Side-chain replacements in a minibinder for a SURP motif domain-containing protein

The target was a SURP motif domain-containing protein from Bilateria.

Target sequence: MPSIDVIQTPIEDGKLTTEEVPTTKPSIGIIYPPPEVRNIVDKTASFVARNGPEFENRIRQNEVNNPKFNFLQPTDAYHGYYQHKVEEFKQGRGTL

Starting binder sequence: SKEEIIRRILEVVEERGGKDAAADALTLKISAENGGDIEKALRRLAKSGDPELARLARAILAS

Structure prediction before any mutation:
Amino acid sequence: MPSIDVIQTPIEDGKLTTEEVPTTKPSIGIIYPPPEVRNIVDKTASFVARNGPEFENRIRQNEVNNPKFNFLQPTDAYHGYYQHKVEEFKQGRGTL
Amino acid sequence: SKEEIIRRILEVVEERGGKDAAADALTLKISAENGGDIEKALRRLAKSGDPELARLARAILAS
Repeated sequence: MPSIDVIQTPIEDGKLTTEEVPTTKPSIGIIYPPPEVRNIVDKTASFVARNGPEFENRIRQNEVNNPKFNFLQPTDAYHGYYQHKVEEFKQGRGTL
Repeated sequence: SKEEIIRRILEVVEERGGKDAAADALTLKISAENGGDIEKALRRLAKSGDPELARLARAILAS
């Protein structure tokens, strides 16, 4: 009988956001990097926040072929996280 | 040690470094702390106009 397979496959999408009304989530589209990448990003963001966009451009140019600094490129998956951290440090709320 | 020399580079840059030297010193610190290649940043610092930054960078390159 086909009815035996009526067990719905729940939406098992790997996100597993089981709670439907959690606390307000933070920014949309920010991909949280692993700790190794995060360490590099946070330190760079702190420096850029303190010293301005001309330093950001200099580092981006100097390290264009360095994968550890790919987050400075707008196309990188962690660029949004980086920009968020720069803004946090500008407001004095970042931590290293 | 390399760590002490890098610390001194950062102190000199903070005291009197130009914008280019500050970016190179940051890159050097971050790369050293994260197992990255430090040679390019050191070579740029060695070519800076500051004799102490150049001496310090060359000391690491020679080690």

All structures and binding effects described here were computed, and none were measured.

The first mutant combined the replacements E14K/K19A/N34A, and its predicted affinity fell below that of the parent, the best design so far. In the parent, K19 lay against the target's E54 and F55 and formed a salt bridge with E54, while N34 hydrogen-bonded to the target's N39 and touched I40. E14 only grazed the target's R50. Alanine can make neither polar bond, but the mutant could not be placed reliably on the target, and no single replacement could be blamed.

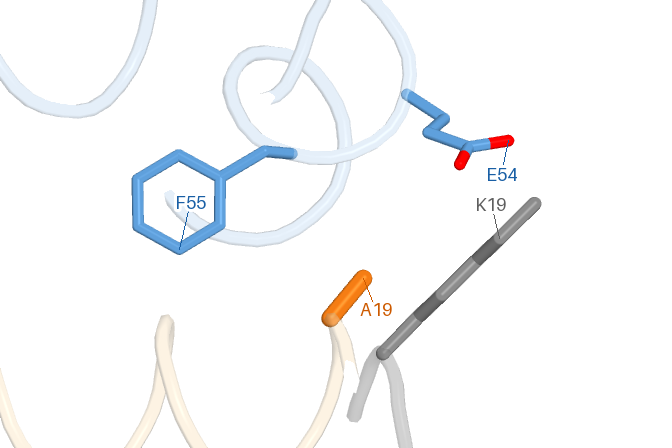
K19A beside the target's E54 and F55, with the old side chain in gray, the new one in orange and target residues in blue. In every panel, a dashed line is a polar contact in that particular model; the text follows the consensus of the predictions, so the two can differ.

K19R/A23E made the binder stick much less tightly in the prediction. Arginine preserved the positive charge at position 19, whereas glutamate put a longer, charged side chain where A23, in the binder's second helix, had rested against the target's R58. Opposite charges might have attracted there, but crowding was also possible. The modelled complex was too uncertain to show what happened.

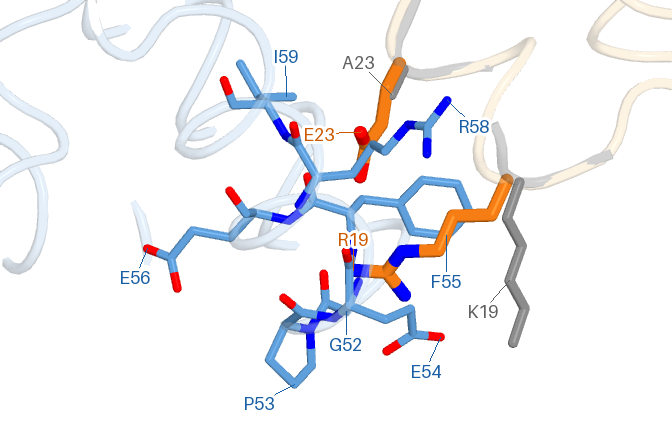
K19R/A23E laid onto the parent's pose, near target residues including E54, F55 and R58.

The A22L/T27Y mutant was predicted to bind much worse than the parent. A22 had touched the target's F47 and F55, and T27 had touched its E63 and F69. Both replacements added bulk to the binding face. The tyrosine ring may have been hard to accommodate, although no dependable structure emerged and the two effects could not be separated.

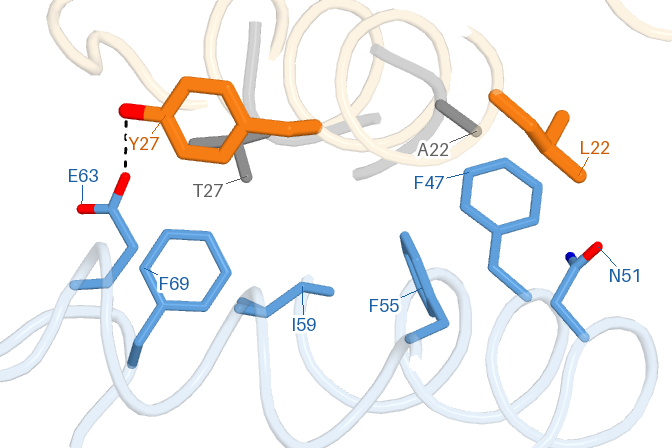
A22L/T27Y with target residues including F47, F55, E63 and F69.

With K19E alone, the mutant was expected to fall short of the parent. This replacement reversed the charge of the side chain paired with the target's E54. Repulsion between the two glutamates was a plausible cause, though the mutant's position on the target remained unresolved.

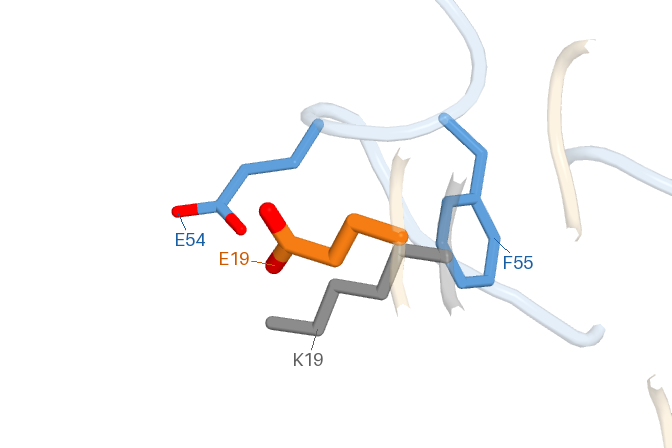
K19E with the target's E54 and F55.

On introducing A22P/D24K/K29Q, predicted affinity decreased. K29Q removed a positive charge close to the target's K43, which in principle should relieve repulsion. However, D24K replaced a residue that hydrogen-bonded to the target's N62, and A22P put proline, which lacks a backbone amide hydrogen, into the helix facing the target's F47 and F55. Either might have outweighed any benefit, but there was no trustworthy model to check.

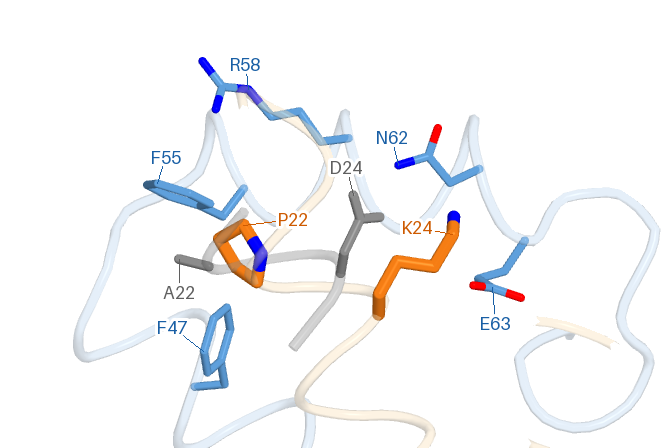
A22P/D24K with target residues including F47, F55, R58 and N62.

G35L greatly weakened the binder's predicted hold on the target. G35 sat in a loop and made no lasting contact with the target, and the mutant had no well-defined binding position, so contacts did not explain the result. Glycine can adopt backbone angles that are unfavorable for leucine, and the loop may have needed that freedom.

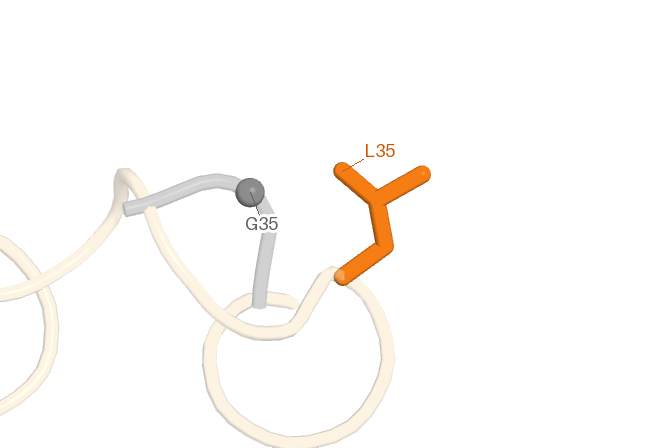
G35L laid onto the parent's pose, with no target residue close enough to be drawn.

The L26F mutant bound far better in the prediction and became the new parent. L26, in the middle of the second helix, had rested on the target's F47. Phenylalanine kept that contact and also reached the target's K43, T44 and I59. Its broad, flat ring probably filled a largely nonpolar space that leucine had left partly empty. Elsewhere, the binder's N34 gained a backbone hydrogen bond with the target's K68, and the binder's R44, in the third helix, gained a hydrogen bond to the backbone of the target's N62.

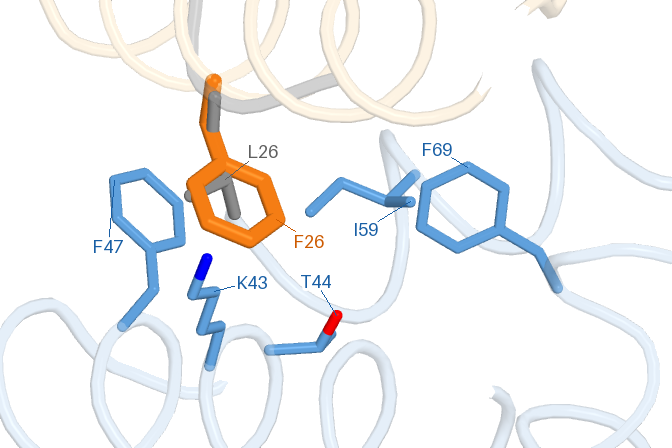
L26F among the target's K43, T44, F47, I59 and F69.

Given K19F, the mutant was expected to roughly equal the parent, and it was not carried forward. The ring lay against the target's E54, F55 and R58, but could not form the lysine's salt bridge with E54. The binder's D20 and D24 also lost their contacts with R58. Added nonpolar contact may have balanced these losses, which suggested that this parent did not depend on a positive charge at position 19.

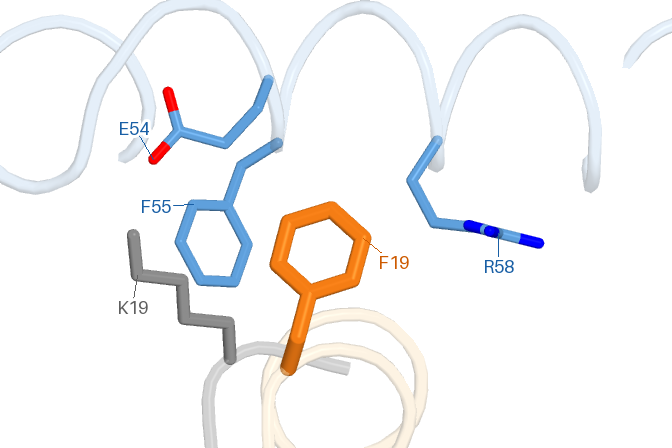
K19F with the target's E54, F55 and R58.

With F26V, predicted affinity dropped sharply. Valine touched the target's F47 and F55 but did not reach K43, T44 or I59. The binder's I30 picked up a contact with the target's T44, evidently too little to compensate. Together, the leucine, phenylalanine and valine results suggested that position 26 needed a large side chain to fill the space beside the target's F47.

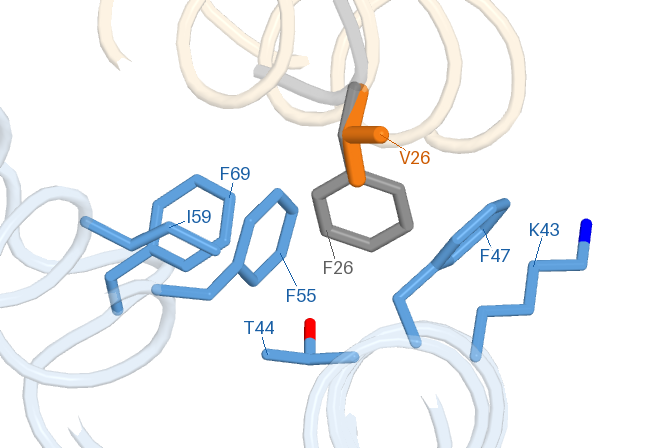
F26V with target residues including K43, T44, F47, F55 and I59.

A22L/A23S/S31L tightened predicted binding, and all three replacements passed into the new parent. In the previous parent, A22 touched the target's F55, whereas leucine reached both F47 and F55. S23 stayed against the target's R58, as alanine had. S31 had only brushed the target's N66, but L31 lay against its K68 and F69. Greater burial of nonpolar surface on both sides of the binder's F26 was a likely explanation, though the individual contributions were not isolated. The result also showed that leucine could be tolerated at position 22, casting more suspicion on the tyrosine in A22L/T27Y.

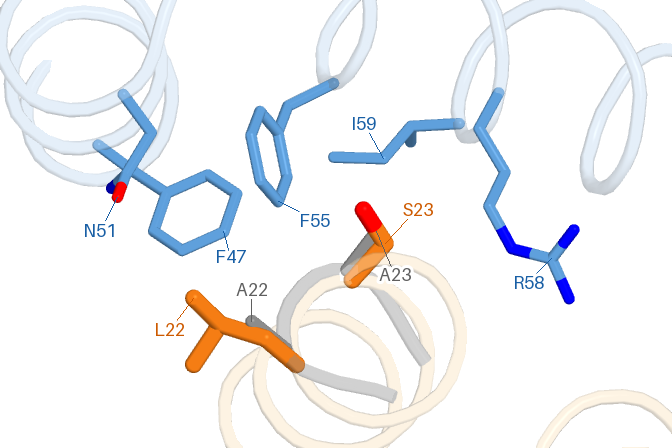
A22L/A23S with target residues including F47, F55 and R58.

The D24W mutant was predicted to bind much worse. In this parent, D24 formed a salt bridge with the target's R58. Tryptophan rested against the target's N62 instead, and the binder's D20 lost its contact with R58 as well. A bulky, uncharged ring apparently suited this polar patch poorly. Size may have mattered as much as charge, since K19F had also disrupted the D24 salt bridge without an overall penalty.

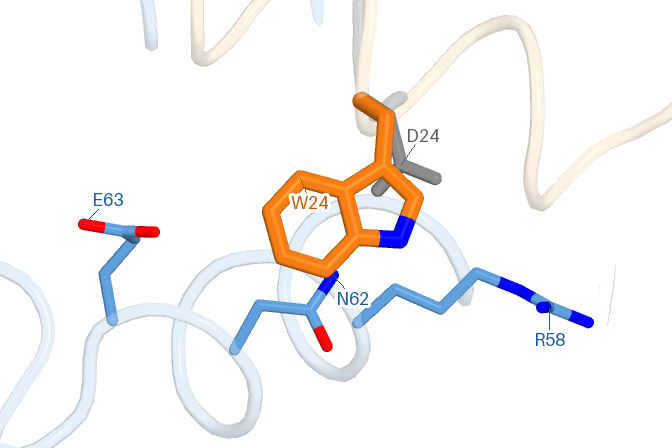
D24W with the target's R58, N62 and E63.

Carrying K19P/L31I, the mutant was expected to bind about as well as the parent, which was retained. Proline kept the contact with the target's F55 but gave up the salt bridge with E54. Isoleucine kept the contact with the target's F69 but not with K68, while the binder's I30 gained one with F69. Proline may have been tolerated because position 19 lies near the start of its helix, where the missing amide hydrogen matters less.

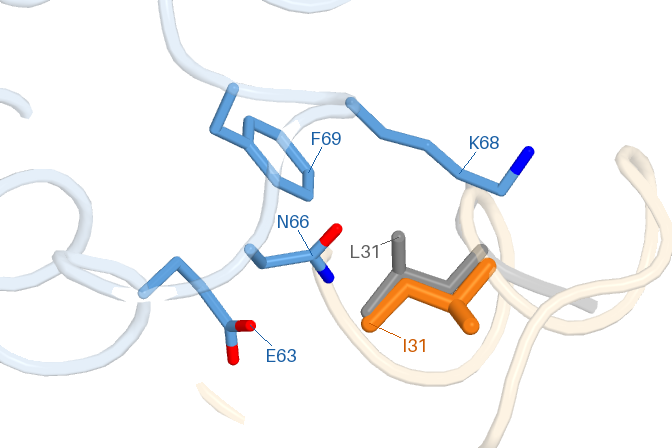
L31I with the target's E63, N66, K68 and F69.

With K19A/I30V, predicted affinity increased, and this mutant became the parent. A19 still touched the target's F55, without a salt bridge to E54. V30 kept the isoleucine's contacts with the target's I40 and K43 and added F69. The binder's D37 gained a backbone hydrogen bond with the target's N66, and the binder's R44 regained a bond to the backbone of the target's N62, although the salt bridge between the binder's D24 and the target's R58 was lost. The smaller side chains may have let the helix settle more snugly, but neither replacement could be credited alone.

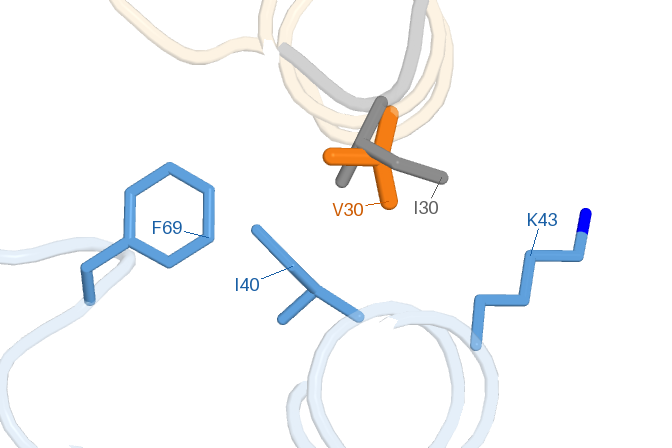
I30V with the target's I40, K43 and F69.

L22Y/F26P left the binder with a much weaker predicted grip. Proline removed the ring that had met the target's K43, T44, F47 and I59, and probably distorted the middle of the helix. Tyrosine added bulk and a hydroxyl group where L22 had fitted against the target's F47 and F55. No reliable complex was obtained, but the outcome was consistent with the cost of shrinking position 26 in F26V.

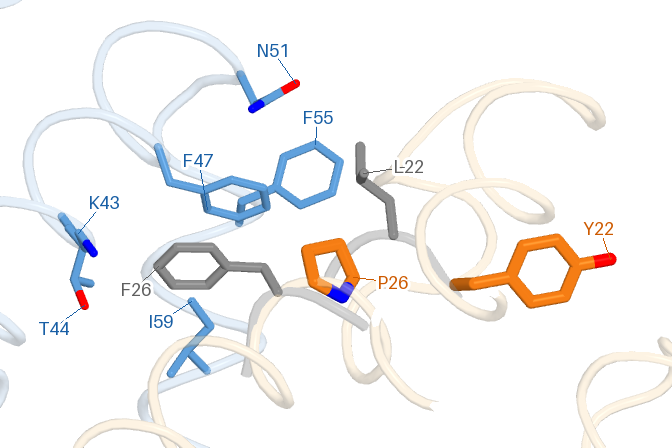
L22Y/F26P laid onto the parent's pose, near target residues including T44, F47, F55 and I59.

The A19K/T27N/L31D mutant also bound far worse in the prediction, and its placement was uncertain. A19K restored a lysine that earlier parents had carried. The other replacements made the surface facing the target's F69 more polar, as both T27 and L31 had touched that ring. Aspartate might have paired with the target's K68, but burying a charge beside phenylalanine is costly and may have contributed to the decline.

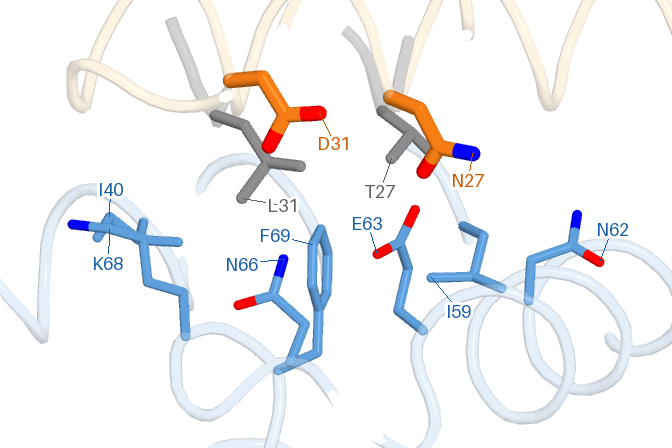
T27N/L31D with target residues including E63, K68 and F69.

Given T27L/E33T/R44K, the mutant was expected to bind less well than the parent. L27 touched the target's E63 and F69, as threonine had. T33, however, scarcely reached the target's K43, with which E33 had formed a salt bridge. The binder's K44 hydrogen-bonded to the target's N62 but lacked the arginine's salt bridge with E63. Although the binder's K40 took over the bonds to the target's E63 and N62 backbone, V30 lost contact with the target's F69 and L31 with its K68. These polar and nonpolar losses may together have explained the result.

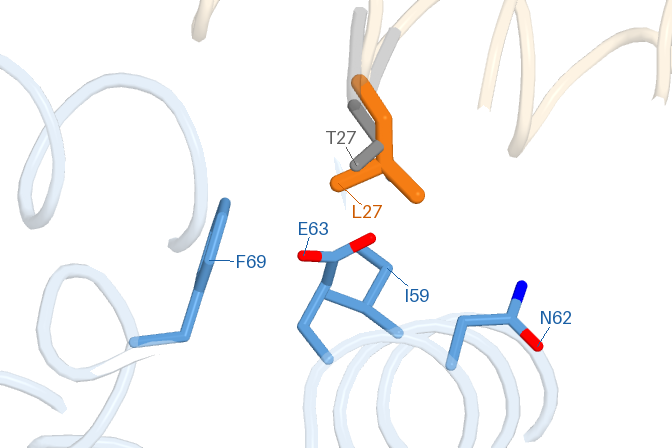
T27L with the target's I59, N62, E63 and F69.

With L31I alone, predicted affinity decreased. Isoleucine again touched the target's F69 but not K68, and the binder's V30 lost its contacts with the target's K43 and F69. Isoleucine branches closer to the backbone than leucine and probably fitted this site less well. The neutral result for K19P/L31I had come with a second replacement and with isoleucine at position 30, either of which could have masked the cost.

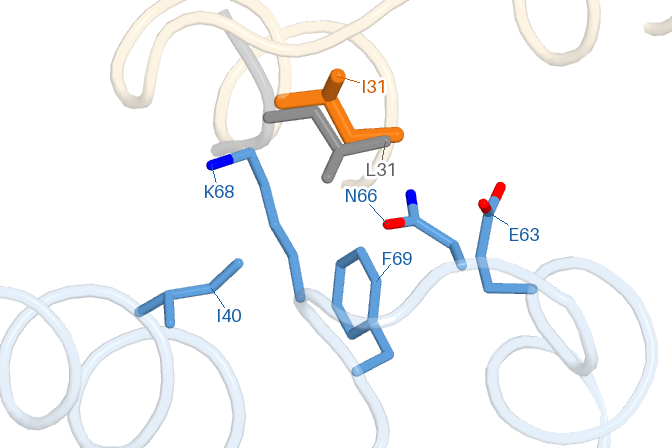
L31I with target residues including I40, K68 and F69.

S23M/T27M/V30P greatly loosened predicted binding. S23 had lain against the target's F55 and R58, T27 against its E63 and F69, and V30 against its I40, K43 and F69. Long methionines may have crowded these close contacts, and proline may have disrupted the helix. With no credible model of the complex, these causes could not be distinguished.

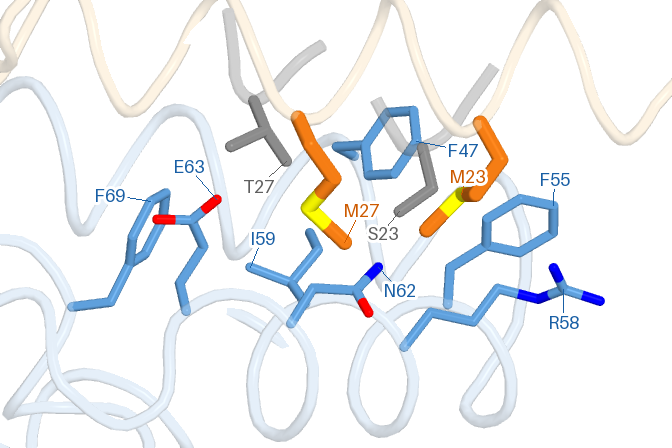
S23M/T27M laid onto the parent's pose, near target residues including F55, R58, E63 and F69.

The best design overall was therefore the parent established by K19A/I30V. It carried K19A/A22L/A23S/L26F/I30V/S31L relative to the start, had a confidently modelled interface and was predicted to bind far better than the starting binder.

Final binder sequence: SKEEIIRRILEVVEERGGADALSDAFTLKVLAENGGDIEKALRRLAKSGDPELARLARAILAS

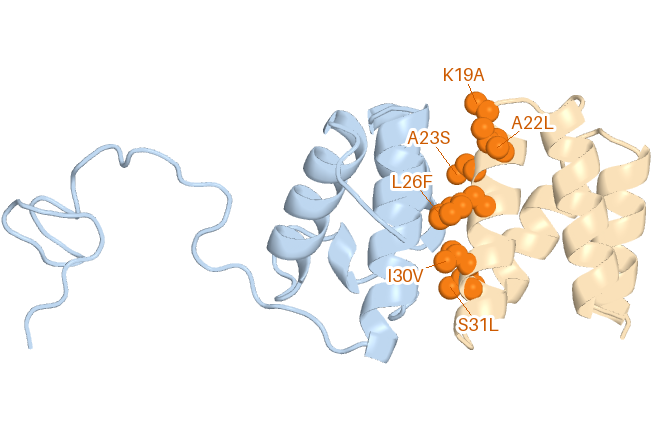
The whole final complex, with the target in pale blue, the binder in pale orange and the side chains that differ from the start as orange spheres.

For this target, the predictions favored an unbroken helix laying nonpolar side chains across the target's I40, F47, F55, I59 and F69. The clearest preference was for a large aromatic residue, phenylalanine, at binder position 26. The favored combination flanked it with leucine at 22 against the target's F47 and F55, valine at 30 against I40, K43 and F69, and leucine at 31 against K68 and F69. Compact residues served at binder positions 23 and 27, while position 19 accepted alanine and other uncharged side chains.

Around this core, the best model paired the binder's D20, E33 and R44 with the target's R58, K43 and E63, and used the binder's N34 and D37 for hydrogen bonds, although these were not tested singly. As single replacements, the predictions disfavored valine at 26, tryptophan at 24, glutamate at 19, isoleucine at 31 and leucine in place of the loop glycine at 35. On the weaker evidence of combined replacements, they also argued against proline at 22, 26 or 30 and against added polarity facing the target's F69.